The starting design was a 113-residue nanobody set against elongation factor 1-beta from a Candidatus Woesearchaeota archaeon, lying mainly across the target's β-strands. Its structures and binding effects, like all those below, were predicted from computer models rather than measured.

Target sequence: MGFAVVTLKVMPSSPDTNLEELEIKVKEEITKFAGDGETKTEIKPVAFGLNSLNIIFVMDETKGSPDPVAEIVDKFEEVNSAEISDVRRALG

Starting nanobody: QVQLVESGGGLVQPGRSLRLSCAASGYTLSISLVAWYRQAPGKQRELVASIQTHSPPKYADSVKGRFTISRDNGKNTVYLQMNSLKPEDTAVYYCNVIIDDYWGQGTQVTVSS

Numbering runs sequentially along each chain, without an antibody scheme. The binder's L33 (CDR1), S50 (CDR2) and L47 (framework) gathered around target F3. In CDR3, I99 lay against target E38, T39, K40 and V58, while D100 and D101 formed salt bridges with target K40 and R88. Each candidate carried one or more swaps in the binder and was compared with the reference, the best design up to that point.

The D100P candidate's predicted grip on the target was far looser than before. No reliable pose emerged. Proline removed the charge that had paired with target K40 and would also constrain the CDR3 backbone, either of which might explain the loss.

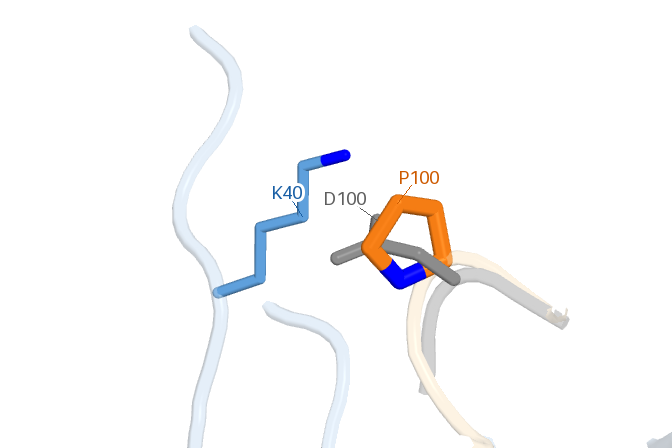
D100P laid onto the earlier pose near target K40, with the old side chain gray, the new one orange and target residues blue. Throughout, dashed lines are the polar contacts of just the one model drawn; some don't hold up in repeat predictions, and the text doesn't count them.

Together, I98V and D101N strengthened predicted binding. The smaller V98 kept the backbone hydrogen bond to target R88 and packed against target F3 instead of A90. N101 gave up the salt bridge but still rested on R88, so that charge pair appeared dispensable. Neither swap could be credited alone, and both entered the reference.

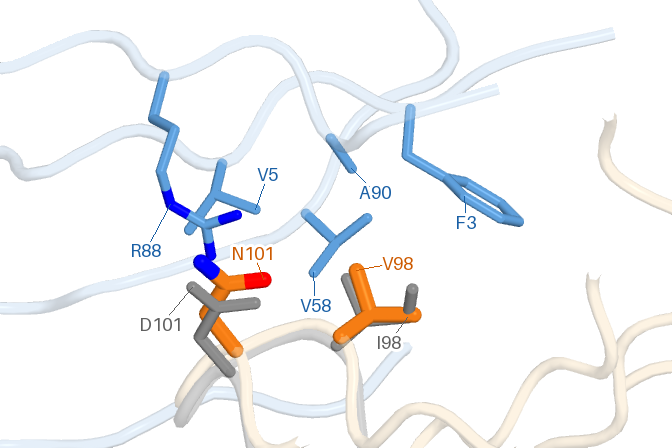
I98V and D101N among target F3, V5, V58, R88 and A90.

For S55A with I99N, the prediction was a large loss of affinity, and the candidate found no dependable pose. S55 in CDR2 had made no lasting contact, whereas I99 had touched five target residues, including the nonpolar I56 and V58. A polar amide in that spot was the likelier cause.

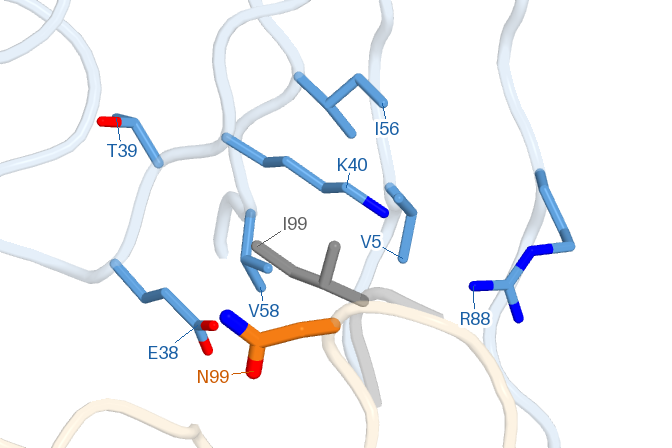
I99N laid onto the earlier pose, beside target E38, K40, I56 and V58.

The I31D candidate was predicted to hold the target more tightly, and it became the reference. Old and new side chains alike only grazed target E38 from CDR1. Elsewhere, binder Q52 gained a hydrogen bond to the E38 backbone, and binder K58 lost its salt bridge with target D60. Any benefit was probably indirect.

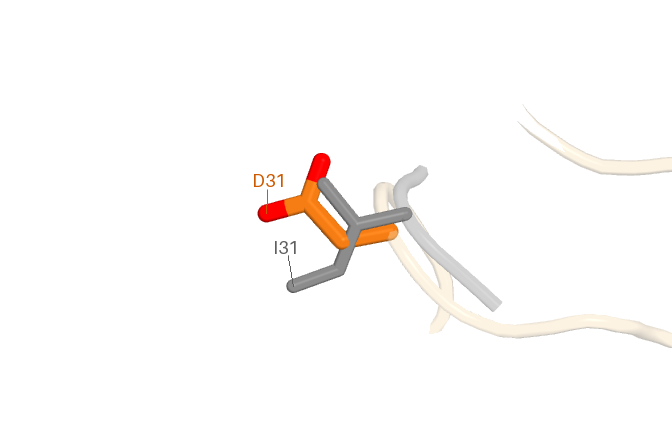
I31D, with no target residue close enough to be drawn.

Combining D31T, S50D, Y59V and I99Y greatly weakened predicted binding, leaving no credible pose. D31 and CDR2's Y59 had scarcely touched the target. However, S50D put a charge where serine had met target F3, and I99Y put a bulky ring in isoleucine's place. Both were plausible but unproven causes.

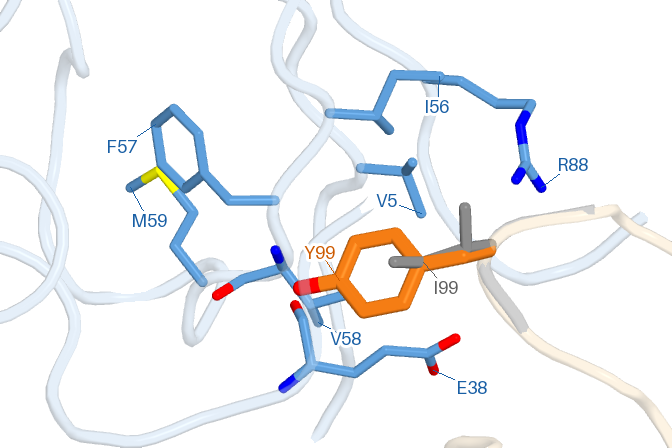
I99Y laid onto the earlier pose, near target V5, E38, I56, F57 and V58.

For S32R, S50Y, V98T and D100Y together, the forecast was little change in affinity. R32 in CDR1 gained a salt bridge with target E38, and Y50 reached target M1 as well as F3. On the other hand, Y100 lay against target K40 without a salt bridge, and both T98 and I99 lost their backbone hydrogen bonds to target R88. Gains and losses may have cancelled, and the reference stood.

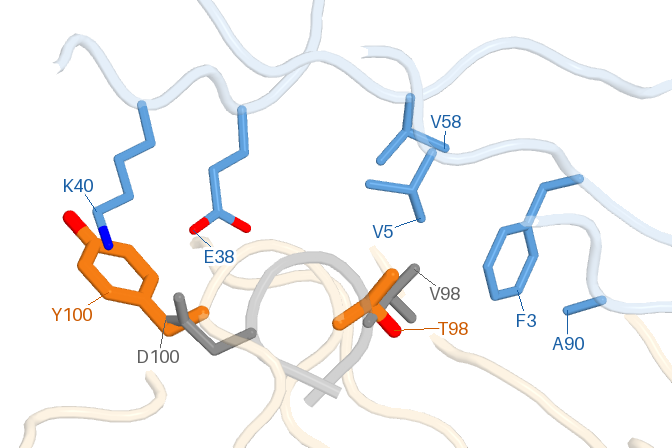
V98T and D100Y among target F3, E38, K40, V58 and A90.

The H54R candidate's modelled grip was about as tight as before. Like histidine, arginine at this CDR2 position merely brushed target D36. An opposite charge nearby did not produce a salt bridge, and the swap was dropped.

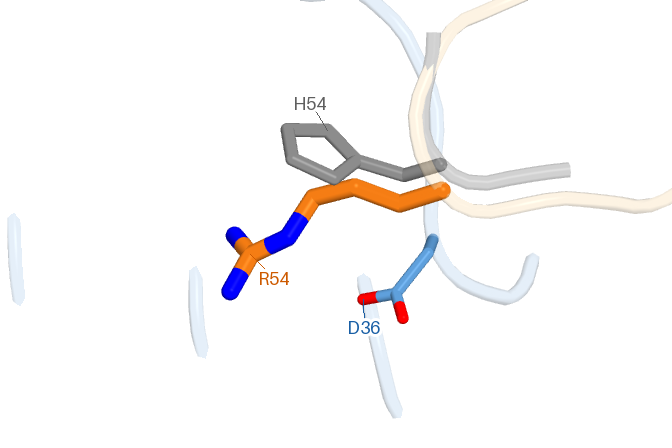
H54R beside target D36.

The set L33I, V98E, I99S and N101F sharply weakened predicted binding, and no pose could be trusted. It placed a charge at 98, next to target F3, shrank the nonpolar side chain at 99, and removed the amide at 101 that had been hydrogen-bonding to target R88. With position 33 altered too, the blame could not be divided.

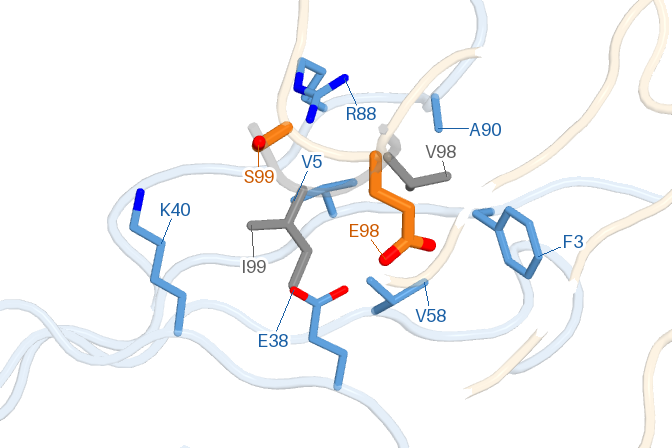
I99S and V98E laid onto the earlier pose, near target F3, K40, V58 and R88.

For L33I alone, the models indicated a loss of affinity. Isoleucine kept the backbone hydrogen bond to target E38 and the contact with V58, but packed on E38 instead of F3. Binder Q52 also lost its hydrogen bond. Branching close to the backbone probably kept isoleucine from reaching the aromatic ring as leucine had.

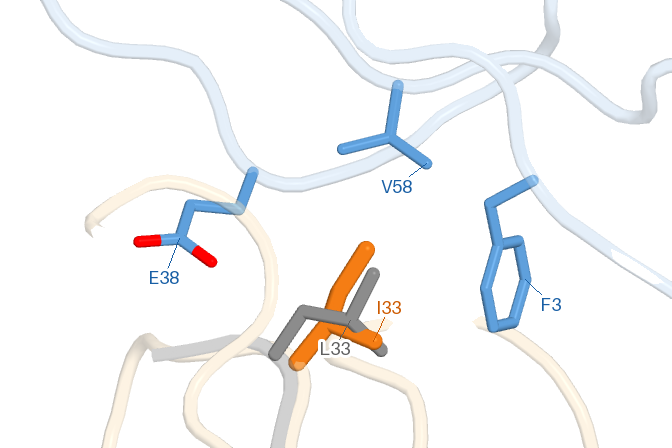
L33I with target F3, E38 and V58.

The D100E candidate's predicted hold was tighter. Glutamate preserved the salt bridge with target K40, and its extra methylene probably allowed the added packing against that lysine. Binder Y37 in the framework gained contact with target A90, while I99 slipped off target I56. E100 was carried forward.

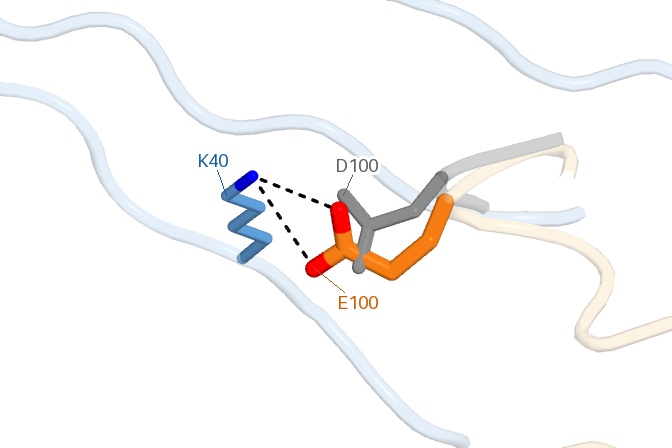
D100E beside target K40.

Jointly, L33M, H54Y, S55K and K58E strengthened computed binding. The flexible M33 retained leucine's contacts with target F3, V58 and E38. Y54 lay against target D36 and G37, a loop histidine had hardly reached. K55 made no steady contact, and E58 sat near the like-charged target D60, which should be unfavorable. Binder L47 gained target A90 and I99 regained I56, though Y37 lost its hydrogen bond to A90 and S50 left F3. Better packing may have outweighed the costs, and all four swaps joined the reference.

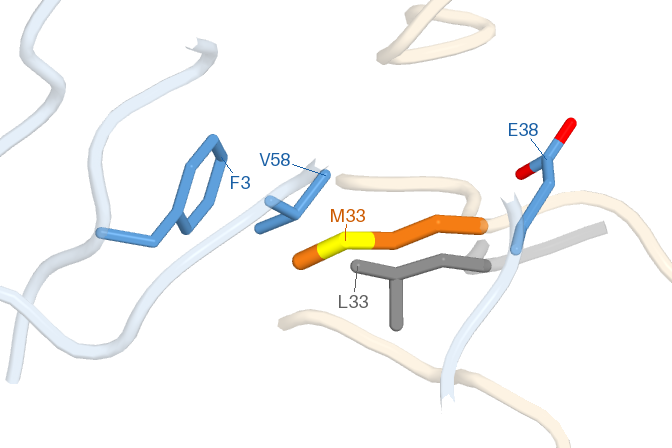
L33M with target F3, E38 and V58.

The reversal E100D brought a large predicted drop in affinity. Aspartate still packed against target K40 and formed the salt bridge. Binder L47 lost target A90, while I99 gained a backbone hydrogen bond to target R88. These shifts did not explain the size of the drop, but the direction matched the earlier preference for glutamate.

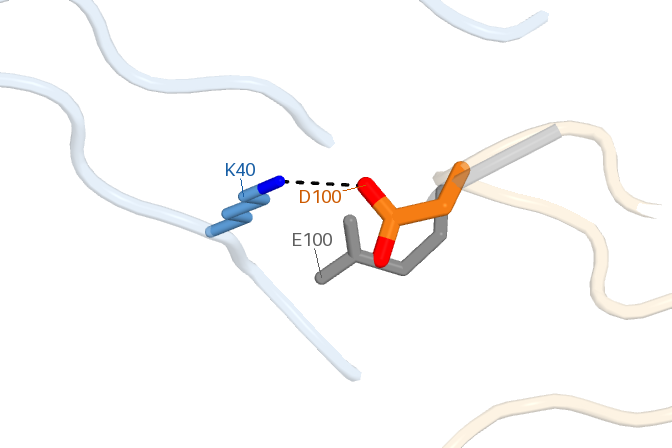
E100D beside target K40.

The I99F candidate's modelled grip was much looser. Phenylalanine kept all of isoleucine's partners and added target F57. In CDR2, binder T53 gained hydrogen bonds to target E38, while Y54 lost target D36. The ring may have been too bulky to seat well, so a wider set of contacts need not mean a better fit.

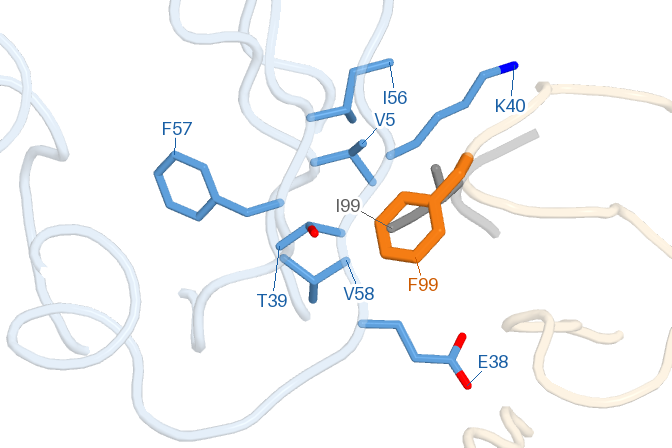
I99F among target E38, T39, K40, I56, F57 and V58.

Paired, S50P and Y59D greatly weakened predicted binding. P50 packed against target M1 and F3, where serine had by now only skimmed M1, and position 59 stayed marginal. Binder V98 lost target F3 and L47 lost A90, although Y37 regained contacts with A90 and L91. Proline may have distorted CDR2, but its effect was not isolated.

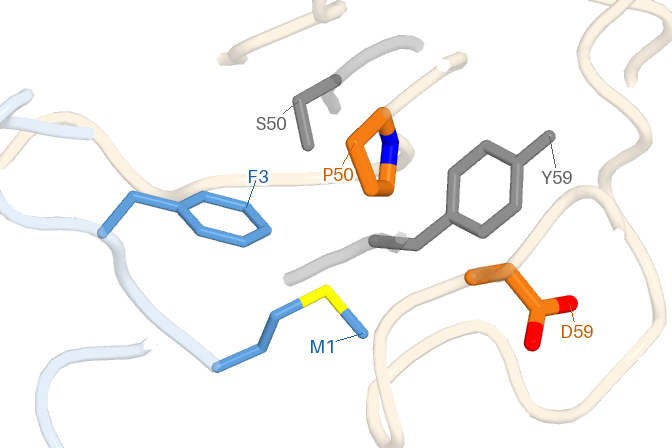
S50P and Y59D near target M1 and F3.

For D31T with M33W, the outlook was a steep loss of affinity, with no convincing pose. D31 had made little contact, but M33 had fitted against target F3 and V58, where tryptophan was probably too large. A contribution from D31T could not be excluded.

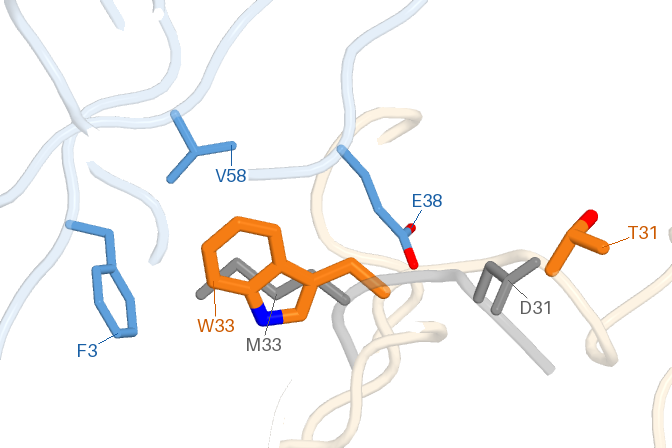
M33W and D31T laid onto the earlier pose, near target F3, E38 and V58.

The candidate with D31G and K55R had a far looser predicted grip. R55 gained hydrogen bonds to the backbone of target A34 and D36, G31 stayed at the fringe, and binder L47 lost target A90. The contacts offered no clear explanation, though glycine might have made CDR1 too flexible.

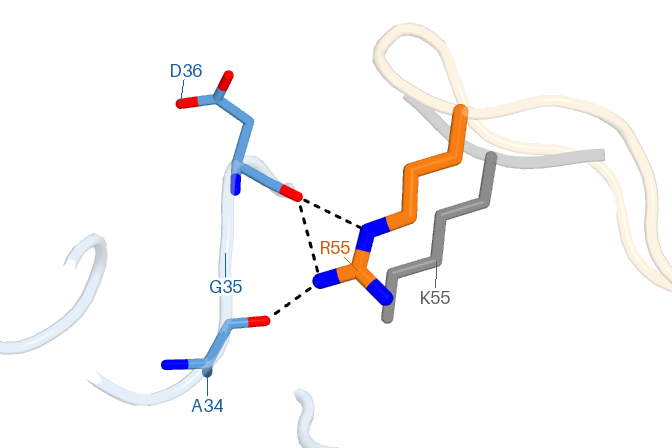
K55R beside target A34, G35 and D36.

The best design overall was therefore the reference carrying I31D, L33M, H54Y, S55K, K58E, I98V, D100E and D101N. It had a confidently modelled interface and was predicted to bind far better than the start.

Final nanobody: QVQLVESGGGLVQPGRSLRLSCAASGYTLSDSMVAWYRQAPGKQRELVASIQTYKPPEYADSVKGRFTISRDNGKNTVYLQMNSLKPEDTAVYYCNVVIENYWGQGTQVTVSS

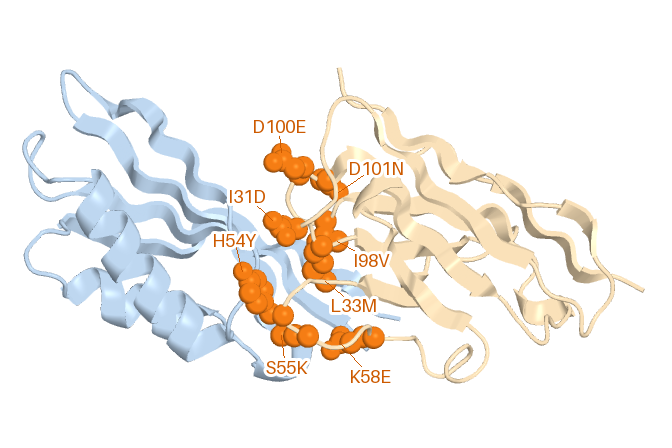
The final complex, with the target pale blue, the binder pale orange and side chains that differ from the start as orange spheres.

Against this target, the predictions favor moderately sized nonpolar side chains around target F3 and V58. At binder position 33 that means methionine or leucine, rather than isoleucine or, probably, tryptophan. Valine suits 98, where the backbone bonds to target R88. Isoleucine is preferred at 99, since every candidate that replaced it fared far worse, although only phenylalanine was tested alone. Framework Y37 and L47 extend the packing to target A90 and L91.

Around that core, the predictions favor glutamate over aspartate at binder 100 to meet target K40, and aspartate over isoleucine at 31 despite its scant contact. Asparagine at 101 against target R88 and tyrosine at 54 against D36 and G37 are also supported, though only in combination with other swaps. The models argue against proline at 100 and, less directly, against proline at 50 or acidic residues facing target F3. They also caution against judging a swap by its new contacts alone, as several candidates gained hydrogen bonds yet lost predicted affinity.